The chemical problem at this site is to cover a surface where nonpolar side chains lie among acids, bases and exposed backbone, without stranding a polar group that would be better off in water. The target is a STAS/SEC14 domain-containing protein from Persicobacter, possibly just one domain of it, and the binder is a 68-residue minibinder. All structures and binding effects here are model predictions, and experiments might show something different.

Target sequence: MIVFQTEYVDLIYNTEFQAVELIWKDVFTTEEYQKTVDEALRLMRVKKLSRWISDLRGLPSPPDHSLTWIGQQRFERVRKIPAMEVILITGTKASIMIYGQKMADILDKKFPNAHIQLEINRKNAHLWFQSPYQNTYRHPSLI

Starting binder: MEREFRALRRELERVRRPARRSDRKFERFLTLALAVQRKARRSPDYREYKARTDRLIRLGERFYERNA

This is the structural model for those sequences.
Amino acid sequence: MIVFQTEYVDLIYNTEFQAVELIWKDVFTTEEYQKTVDEALRLMRVKKLSRWISDLRGLPSPPDHSLTWIGQQRFERVRKIPAMEVILITGTKASIMIYGQKMADILDKKFPNAHIQLEINRKNAHLWFQSPYQNTYRHPSLI
Amino acid sequence: MEREFRALRRELERVRRPARRSDRKFERFLTLALAVQRKARRSPDYREYKARTDRLIRLGERFYERNA
């Protein structure tokens, strides 16, 4: 369900995975990025979501100013979300993959209890959510 | 997972070795790294495997960006 739409981004409430989903389509300013993140965080709060999908494949170039802005934010409410999961869909362009890893590194530092993951396409992102991390647990002490 | 990490280190070496940077080699390396992380998600040692893979990704980025 499209919640917010601009020339540079679609904000979607993904009901299948109970996630906010951002599909980036074009260049944006720092102010536009801030507005988009604020709307996405509002949606997470209102719908009690803990999953964030950011699809970077439509970006024409790496928006490095977003790294600066993210690095400056405190995100006090977001830090309280238990088991937060963030998927960055990069595609296979080297410049966007590098941008995605730099963003993930910043997010890992800010949210040490969150799970931050890159994937190359939407199918792999969906497989990530469908693969519970405890599926293969075995009892370590008695073997 | 050790088999997967050996394959990933071989791809990392292909990113490191060239005198000129190659988008194709880096893209192949990172795609494999992400597949390794996806496979590791089912393991009780997931956080360790994620951290090891992330370190290799950062090395690959440094090699890629260092080459002109």

The binder's second helix runs from target Ala94 and Met97, past the strand bearing Gln117 and Glu119, to Trp128. Its third helix faces target Ile98, Gln101, Lys102 and Asp105. Every swap is in the binder, and each variant is built on and compared with the running best, initially the starting design.

Gln37Leu with Arg38Pro is computed to be strongly unfavorable. Gln37 hydrogen-bonds to target Gln117, and Arg38 forms a salt bridge with target Glu119. Neither replacement can do that chemistry, and proline may also disrupt the second helix. The variant has no reliable bound model and is dropped.

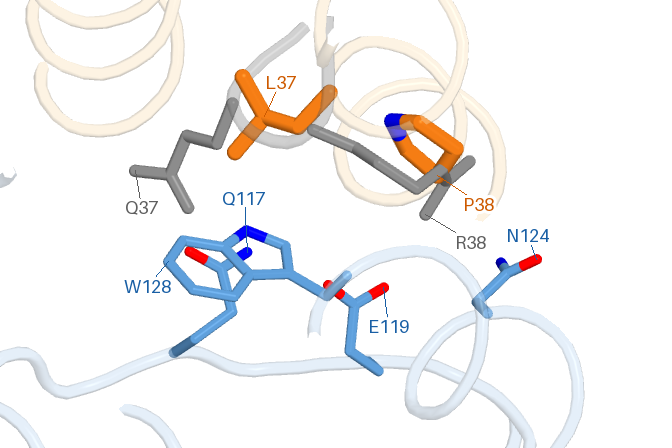
Gln37Leu and Arg38Pro near target Gln117, Glu119, Asn124 and Trp128, with old side chains gray, new ones orange and target residues blue. The close-ups each come from a single predicted structure, whose polar contacts are dashed; the description keeps to bonds found in a majority of the models.

Arg42Pro leaves predicted binding essentially unchanged. Arg42, on the second helix, only grazes target Ser131, and proline makes no lasting contact, so little seems to be lost. The running best keeps arginine.

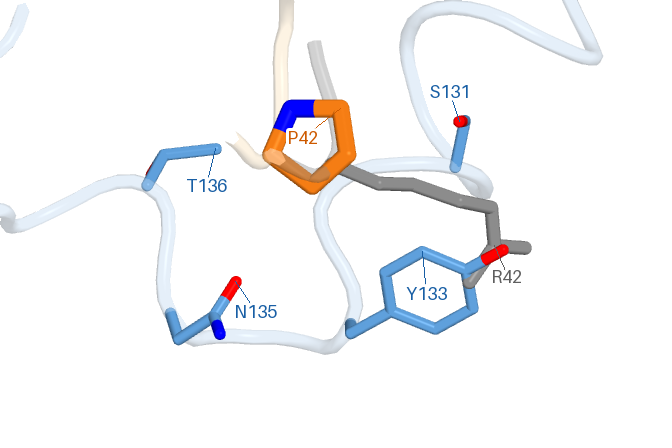
Arg42Pro near target Ser131 and Tyr133.

With Arg38Lys and Tyr64Ile, predicted binding is sharply reduced. Lysine keeps the charge that pairs with target Glu119 but lacks arginine's broad hydrogen-bonding head. Isoleucine removes a third-helix ring that rests on target Ala94 and Ile98. Either could be responsible, and no dependable complex emerges to tell them apart.

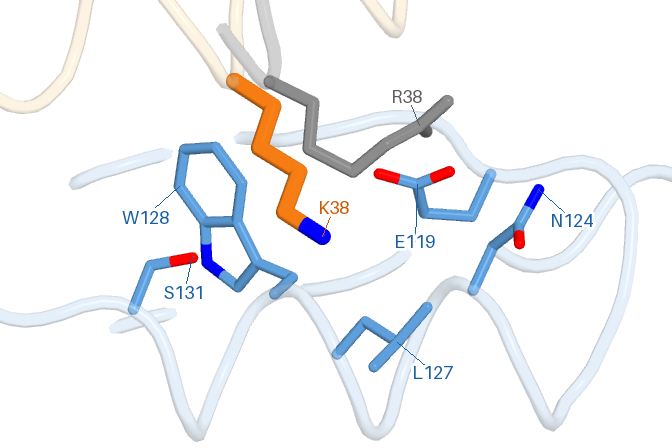
Arg38Lys near target Glu119, Asn124 and Trp128.

Lys50Arg is computed to be favorable and becomes the running best. From the third helix, lysine hydrogen-bonds to the backbone of target Ile116. Arginine keeps that bond and adds one to target Gln117, so its several donors appear to suit this strand. The gain comes despite lost packing of binder Gln37 on target Gln117 and binder Tyr64 on target Ala94.

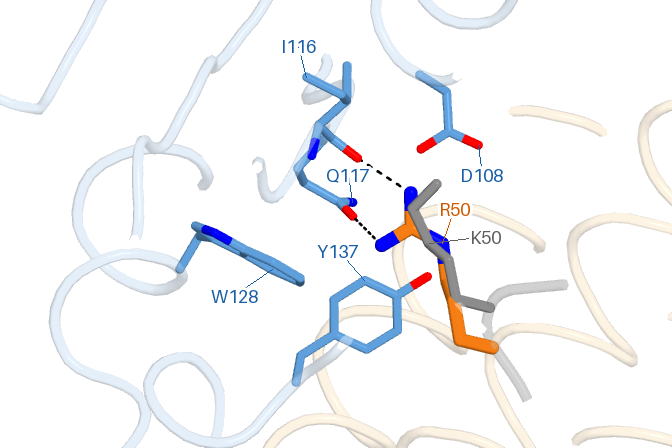
Lys50Arg near target Ile116 and Gln117.

Pro44Leu reduces predicted binding and is set aside. Proline, in the loop between the binder's second and third helices, lies against target Tyr133, whereas leucine merely brushes target Gln134. Losing that packing, or proline's stiffening of the turn, may explain the cost.

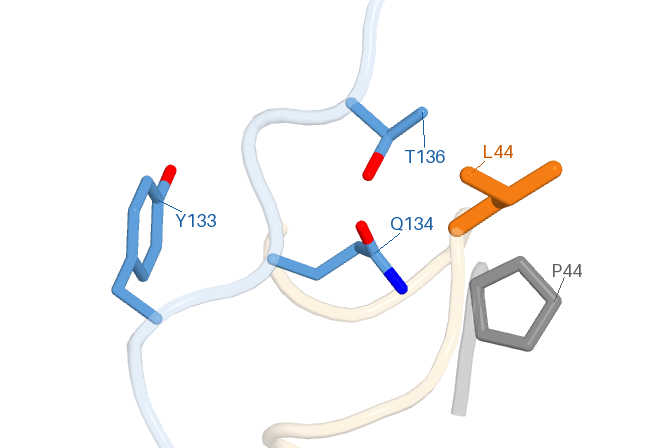
Pro44Leu near target Tyr133 and Gln134.

The pair Leu30Val and Arg42Glu is computed to be highly unfavorable. Valine still meets target Met97, though with a shorter side chain than leucine, and Glu42 rests on target Tyr133, which arginine hardly reached. Elsewhere, binder Asp23 leaves target Ala94, and binder Arg41 loses its hydrogen bond to the target's Ser131 backbone. These local contacts do not readily account for so large a drop.

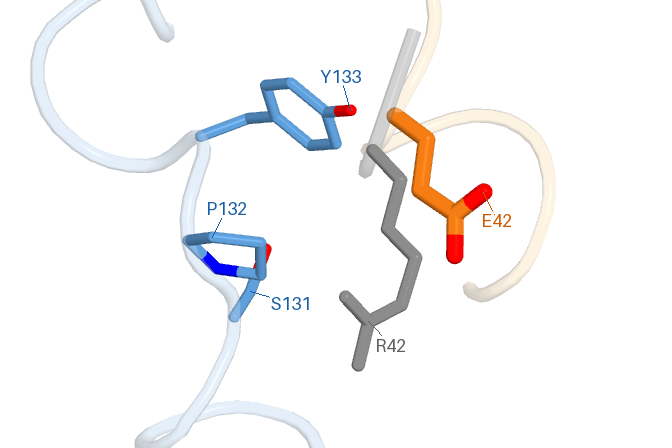
Arg42Glu near target Ser131, Pro132 and Tyr133.

For Arg38Glu with Tyr46Phe, predicted binding falls steeply. The salt bridge to target Glu119 gives way to two neighboring acids, while Phe46 stays on target Trp128 as tyrosine did. Binder Arg41 also loses its salt bridge to target Glu85 and its bonds to the backbone of target Trp128 and Ser131. Repulsion is the likelier cause, although the missing hydroxyl is not tested separately.

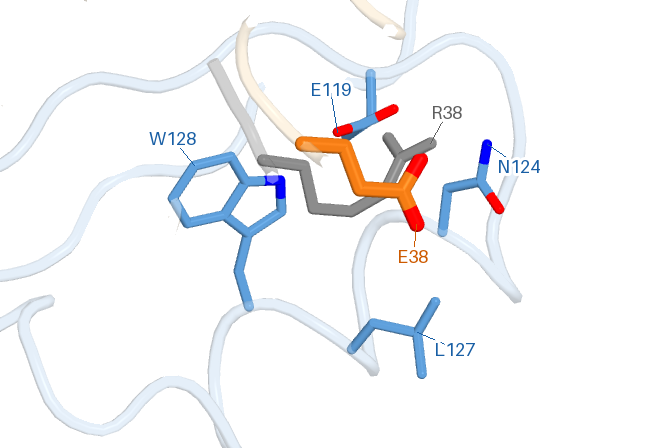
Arg38Glu near target Glu119 and Asn124.

Asp23Phe with Arg47Leu greatly reduces predicted binding. Asp23, on the second helix, sits against target Ala94, where a phenyl ring may be too bulky. Arg47, on the third, has no stable target partner. The variant cannot be placed on the target with confidence, so crowding remains a guess.

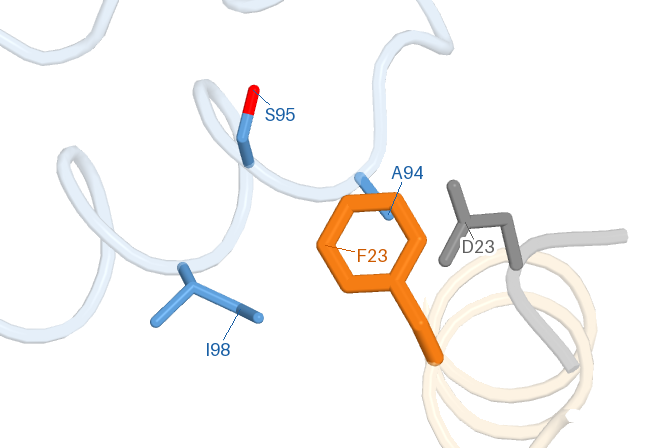
Asp23Phe near target Ala94, Ser95 and Ile98.

Leu34Asp is computed to be very unfavorable. Leucine reaches from the second helix to pack against target Leu118 and Glu119. Aspartate would remove that nonpolar cover and bring a negative charge close to the glutamate, which plausibly explains why no convincing bound arrangement remains.

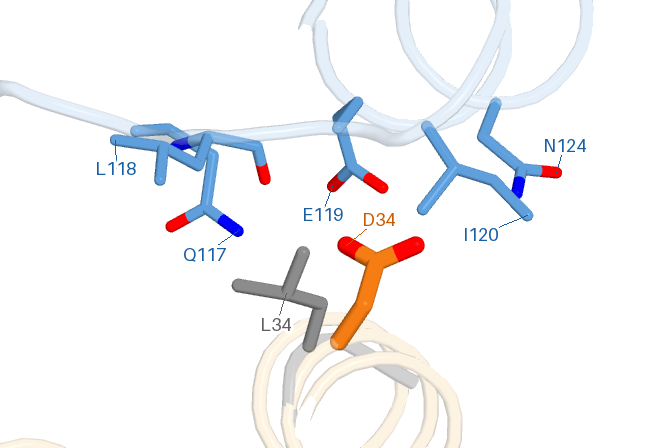
Leu34Asp, with the variant laid onto the earlier design's pose, near target Leu118 and Glu119.

Combining Gln37Glu with Arg38Phe leaves predicted binding much reduced. Glutamate cannot donate a hydrogen bond to target Gln117 as glutamine can, and phenylalanine cannot form the salt bridge to target Glu119. The position of the binder becomes uncertain, and the share of each swap is unknown.

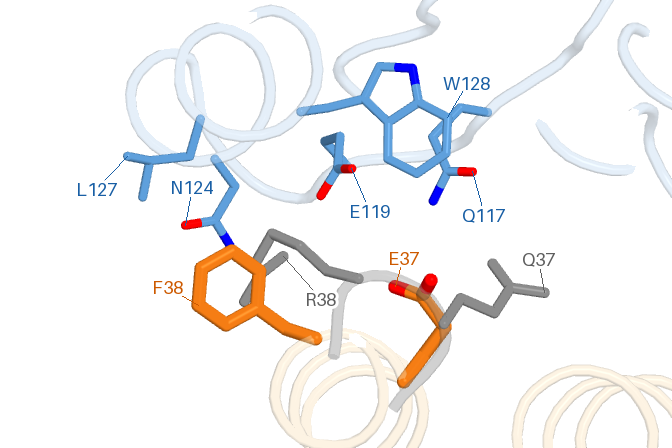
Gln37Glu and Arg38Phe near target Gln117, Glu119 and Trp128.

Arg28Ala improves predicted binding and is carried forward. Neither side chain at this second-helix position holds a contact with the target, and binder Tyr46 actually loses its packing on target Trp128. The contacts do not explain the gain, though alanine may help the helix by removing a charge from an arginine-rich binder.

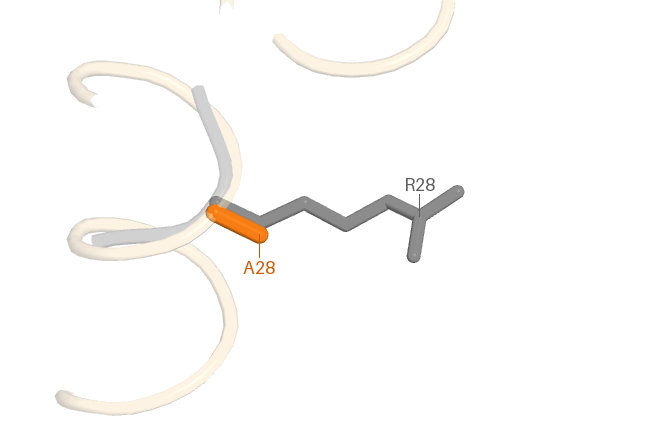
Arg28Ala, with no target residue close enough to be drawn.

Together, Arg41Phe and Arg47Glu are computed to be favorable, giving a new running best. Phe41 gives up the salt bridge to target Glu85 but keeps the packing on target Trp128 and Ser131, where an aromatic ring is a reasonable partner for the indole. Arg47 had been lying against target Pro140; glutamate instead packs against target Tyr137 and Arg138 and hydrogen-bonds to the latter's backbone. Binder Tyr46 also returns to target Trp128. The credit belongs to the pair.

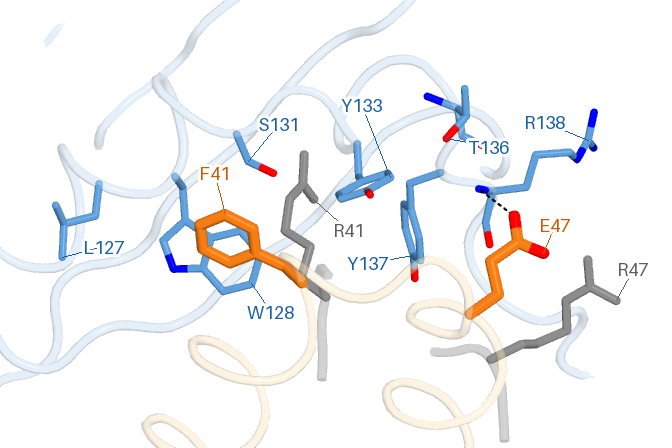
Arg41Phe and Arg47Glu near target Trp128, Ser131, Tyr137 and Arg138.

With Leu34Ile and Phe41Arg, predicted binding is about the same, and neither swap is kept. Isoleucine retains target Leu118 and Glu119 and also reaches Met97. The binder sits differently, however, with Arg41 away from target Trp128, forming a salt bridge with target Asp105 and touching Asp108. The tie therefore does not show that arginine and phenylalanine do the same job.

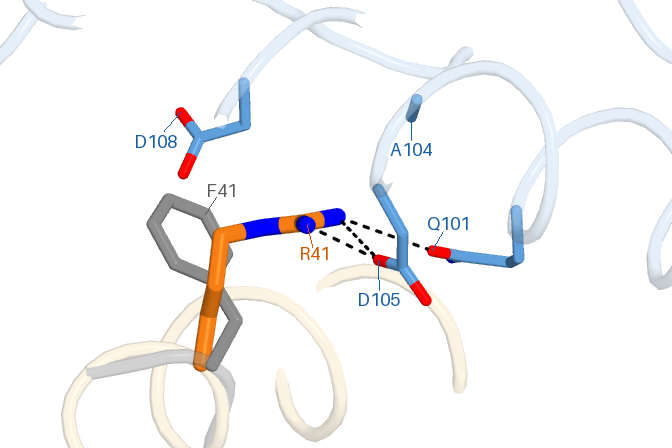
Phe41Arg, with the old binder laid onto the new pose, near target Asp105 and Asp108.

Arg42Pro, applied to the current running best, is computed to be strongly unfavorable. Arginine only skims target Tyr133 and proline again has no lasting partner, but the binder now adopts a different pose. So faint a contact hardly explains the loss. Proline may disturb the backbone beside the new Phe41, and its earlier neutral result does not transfer to this background.

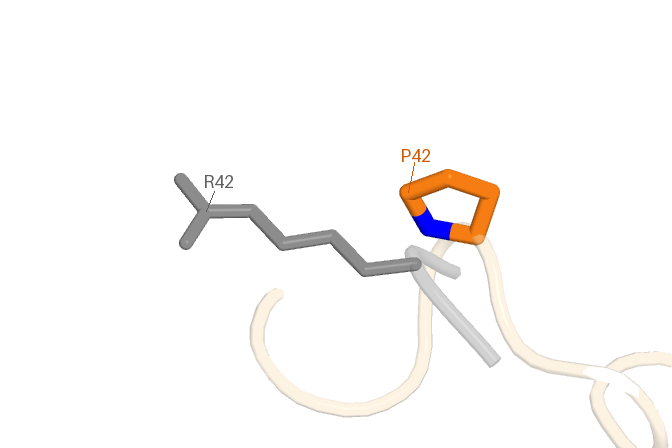
Arg42Pro, with the old binder laid onto the new pose and no target residue close enough to be drawn.

Leu34Ile with Glu47Arg lowers predicted binding by a wide margin. Isoleucine again touches target Met97, Leu118 and Glu119, but Arg47 loses glutamate's hold on target Tyr137 and Arg138. The binder shifts, separating its Arg38 from target Asn124 and bringing its Asp54 near the like charge of target Asp105. Since Ile34 also appeared in a neutral variant, the reversal at 47 is the stronger suspect, though it is not isolated.

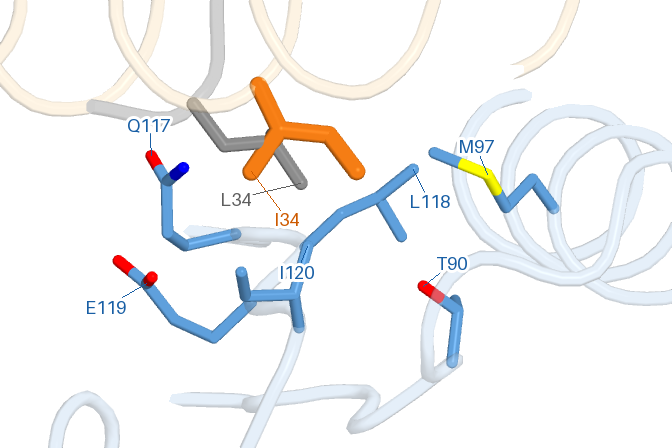
Leu34Ile near target Met97, Leu118 and Glu119.

Predicted binding is improved by Arg58His with Glu61Ile, and both third-helix swaps are kept. Arg58 formed a salt bridge with target Asp105 at the start but has no steady partner in the running best; histidine packs against that aspartate and hydrogen-bonds to it. Ile61 keeps glutamate's contacts with target Ile98 and Gln101 while removing a negative charge near Asp105. Binder Tyr64 also regains target Ala94. Better pairing and less repulsion may both contribute.

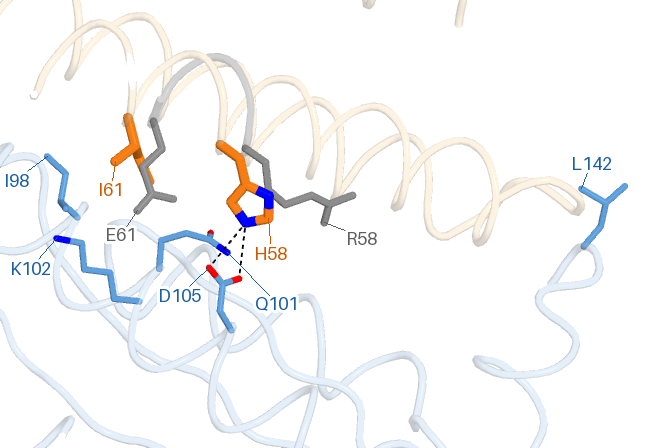
Arg58His and Glu61Ile near target Ile98, Gln101 and Asp105.

This variant is the overall best, carrying Arg28Ala, Arg41Phe, Arg47Glu, Lys50Arg, Arg58His and Glu61Ile. Its predicted binding is greatly improved over the start, and its interface is modelled with confidence.

Final binder: MEREFRALRRELERVRRPARRSDRKFEAFLTLALAVQRKAFRSPDYEEYRARTDRLIHLGIRFYERNA

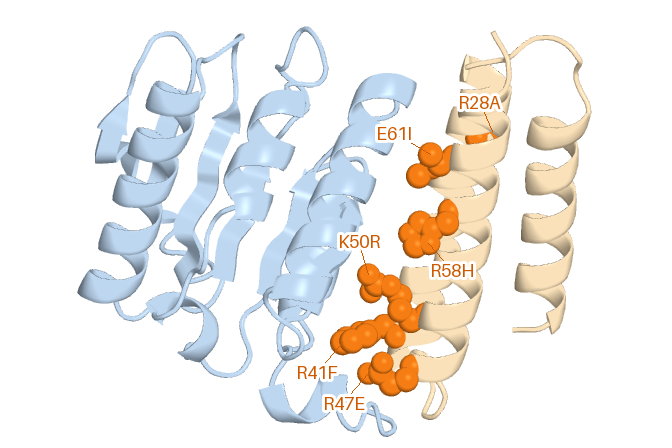
The whole final complex, with the target pale blue, the binder pale orange and side chains that differ from the start as orange spheres.

For this target, the predictions favor nonpolar cover bordered by well-matched polar groups. Binder Phe26, Leu30, Ile61 and Tyr64 cover the patch formed by target Ala94, Met97 and Ile98, with binder Glu27 bonding to the target's Ala94 backbone. Position 34 calls for an aliphatic side chain against target Leu118, and binder Phe41 and Tyr46 supply rings against target Trp128. Along the target's strand, the favored partners are Arg50 for His115, Ile116 and Gln117, Gln37 for Gln117, and Arg38 for Glu119. Every variant replacing Arg38 fares much worse, though each also carries another swap.

On the third helix, the predictions favor His58 and an uncharged residue at 61 near target Asp105, while binder Glu65 pairs with target Lys102. They also favor keeping Pro44 in the turn, Ala28 away from the interface, and Glu47, although its contacts do not persist in the final model. They argue against acids at 34 or 38 beside target Glu119, against proline in the second helix and, more tentatively, against bulk at 23 or a shorter side chain at 30.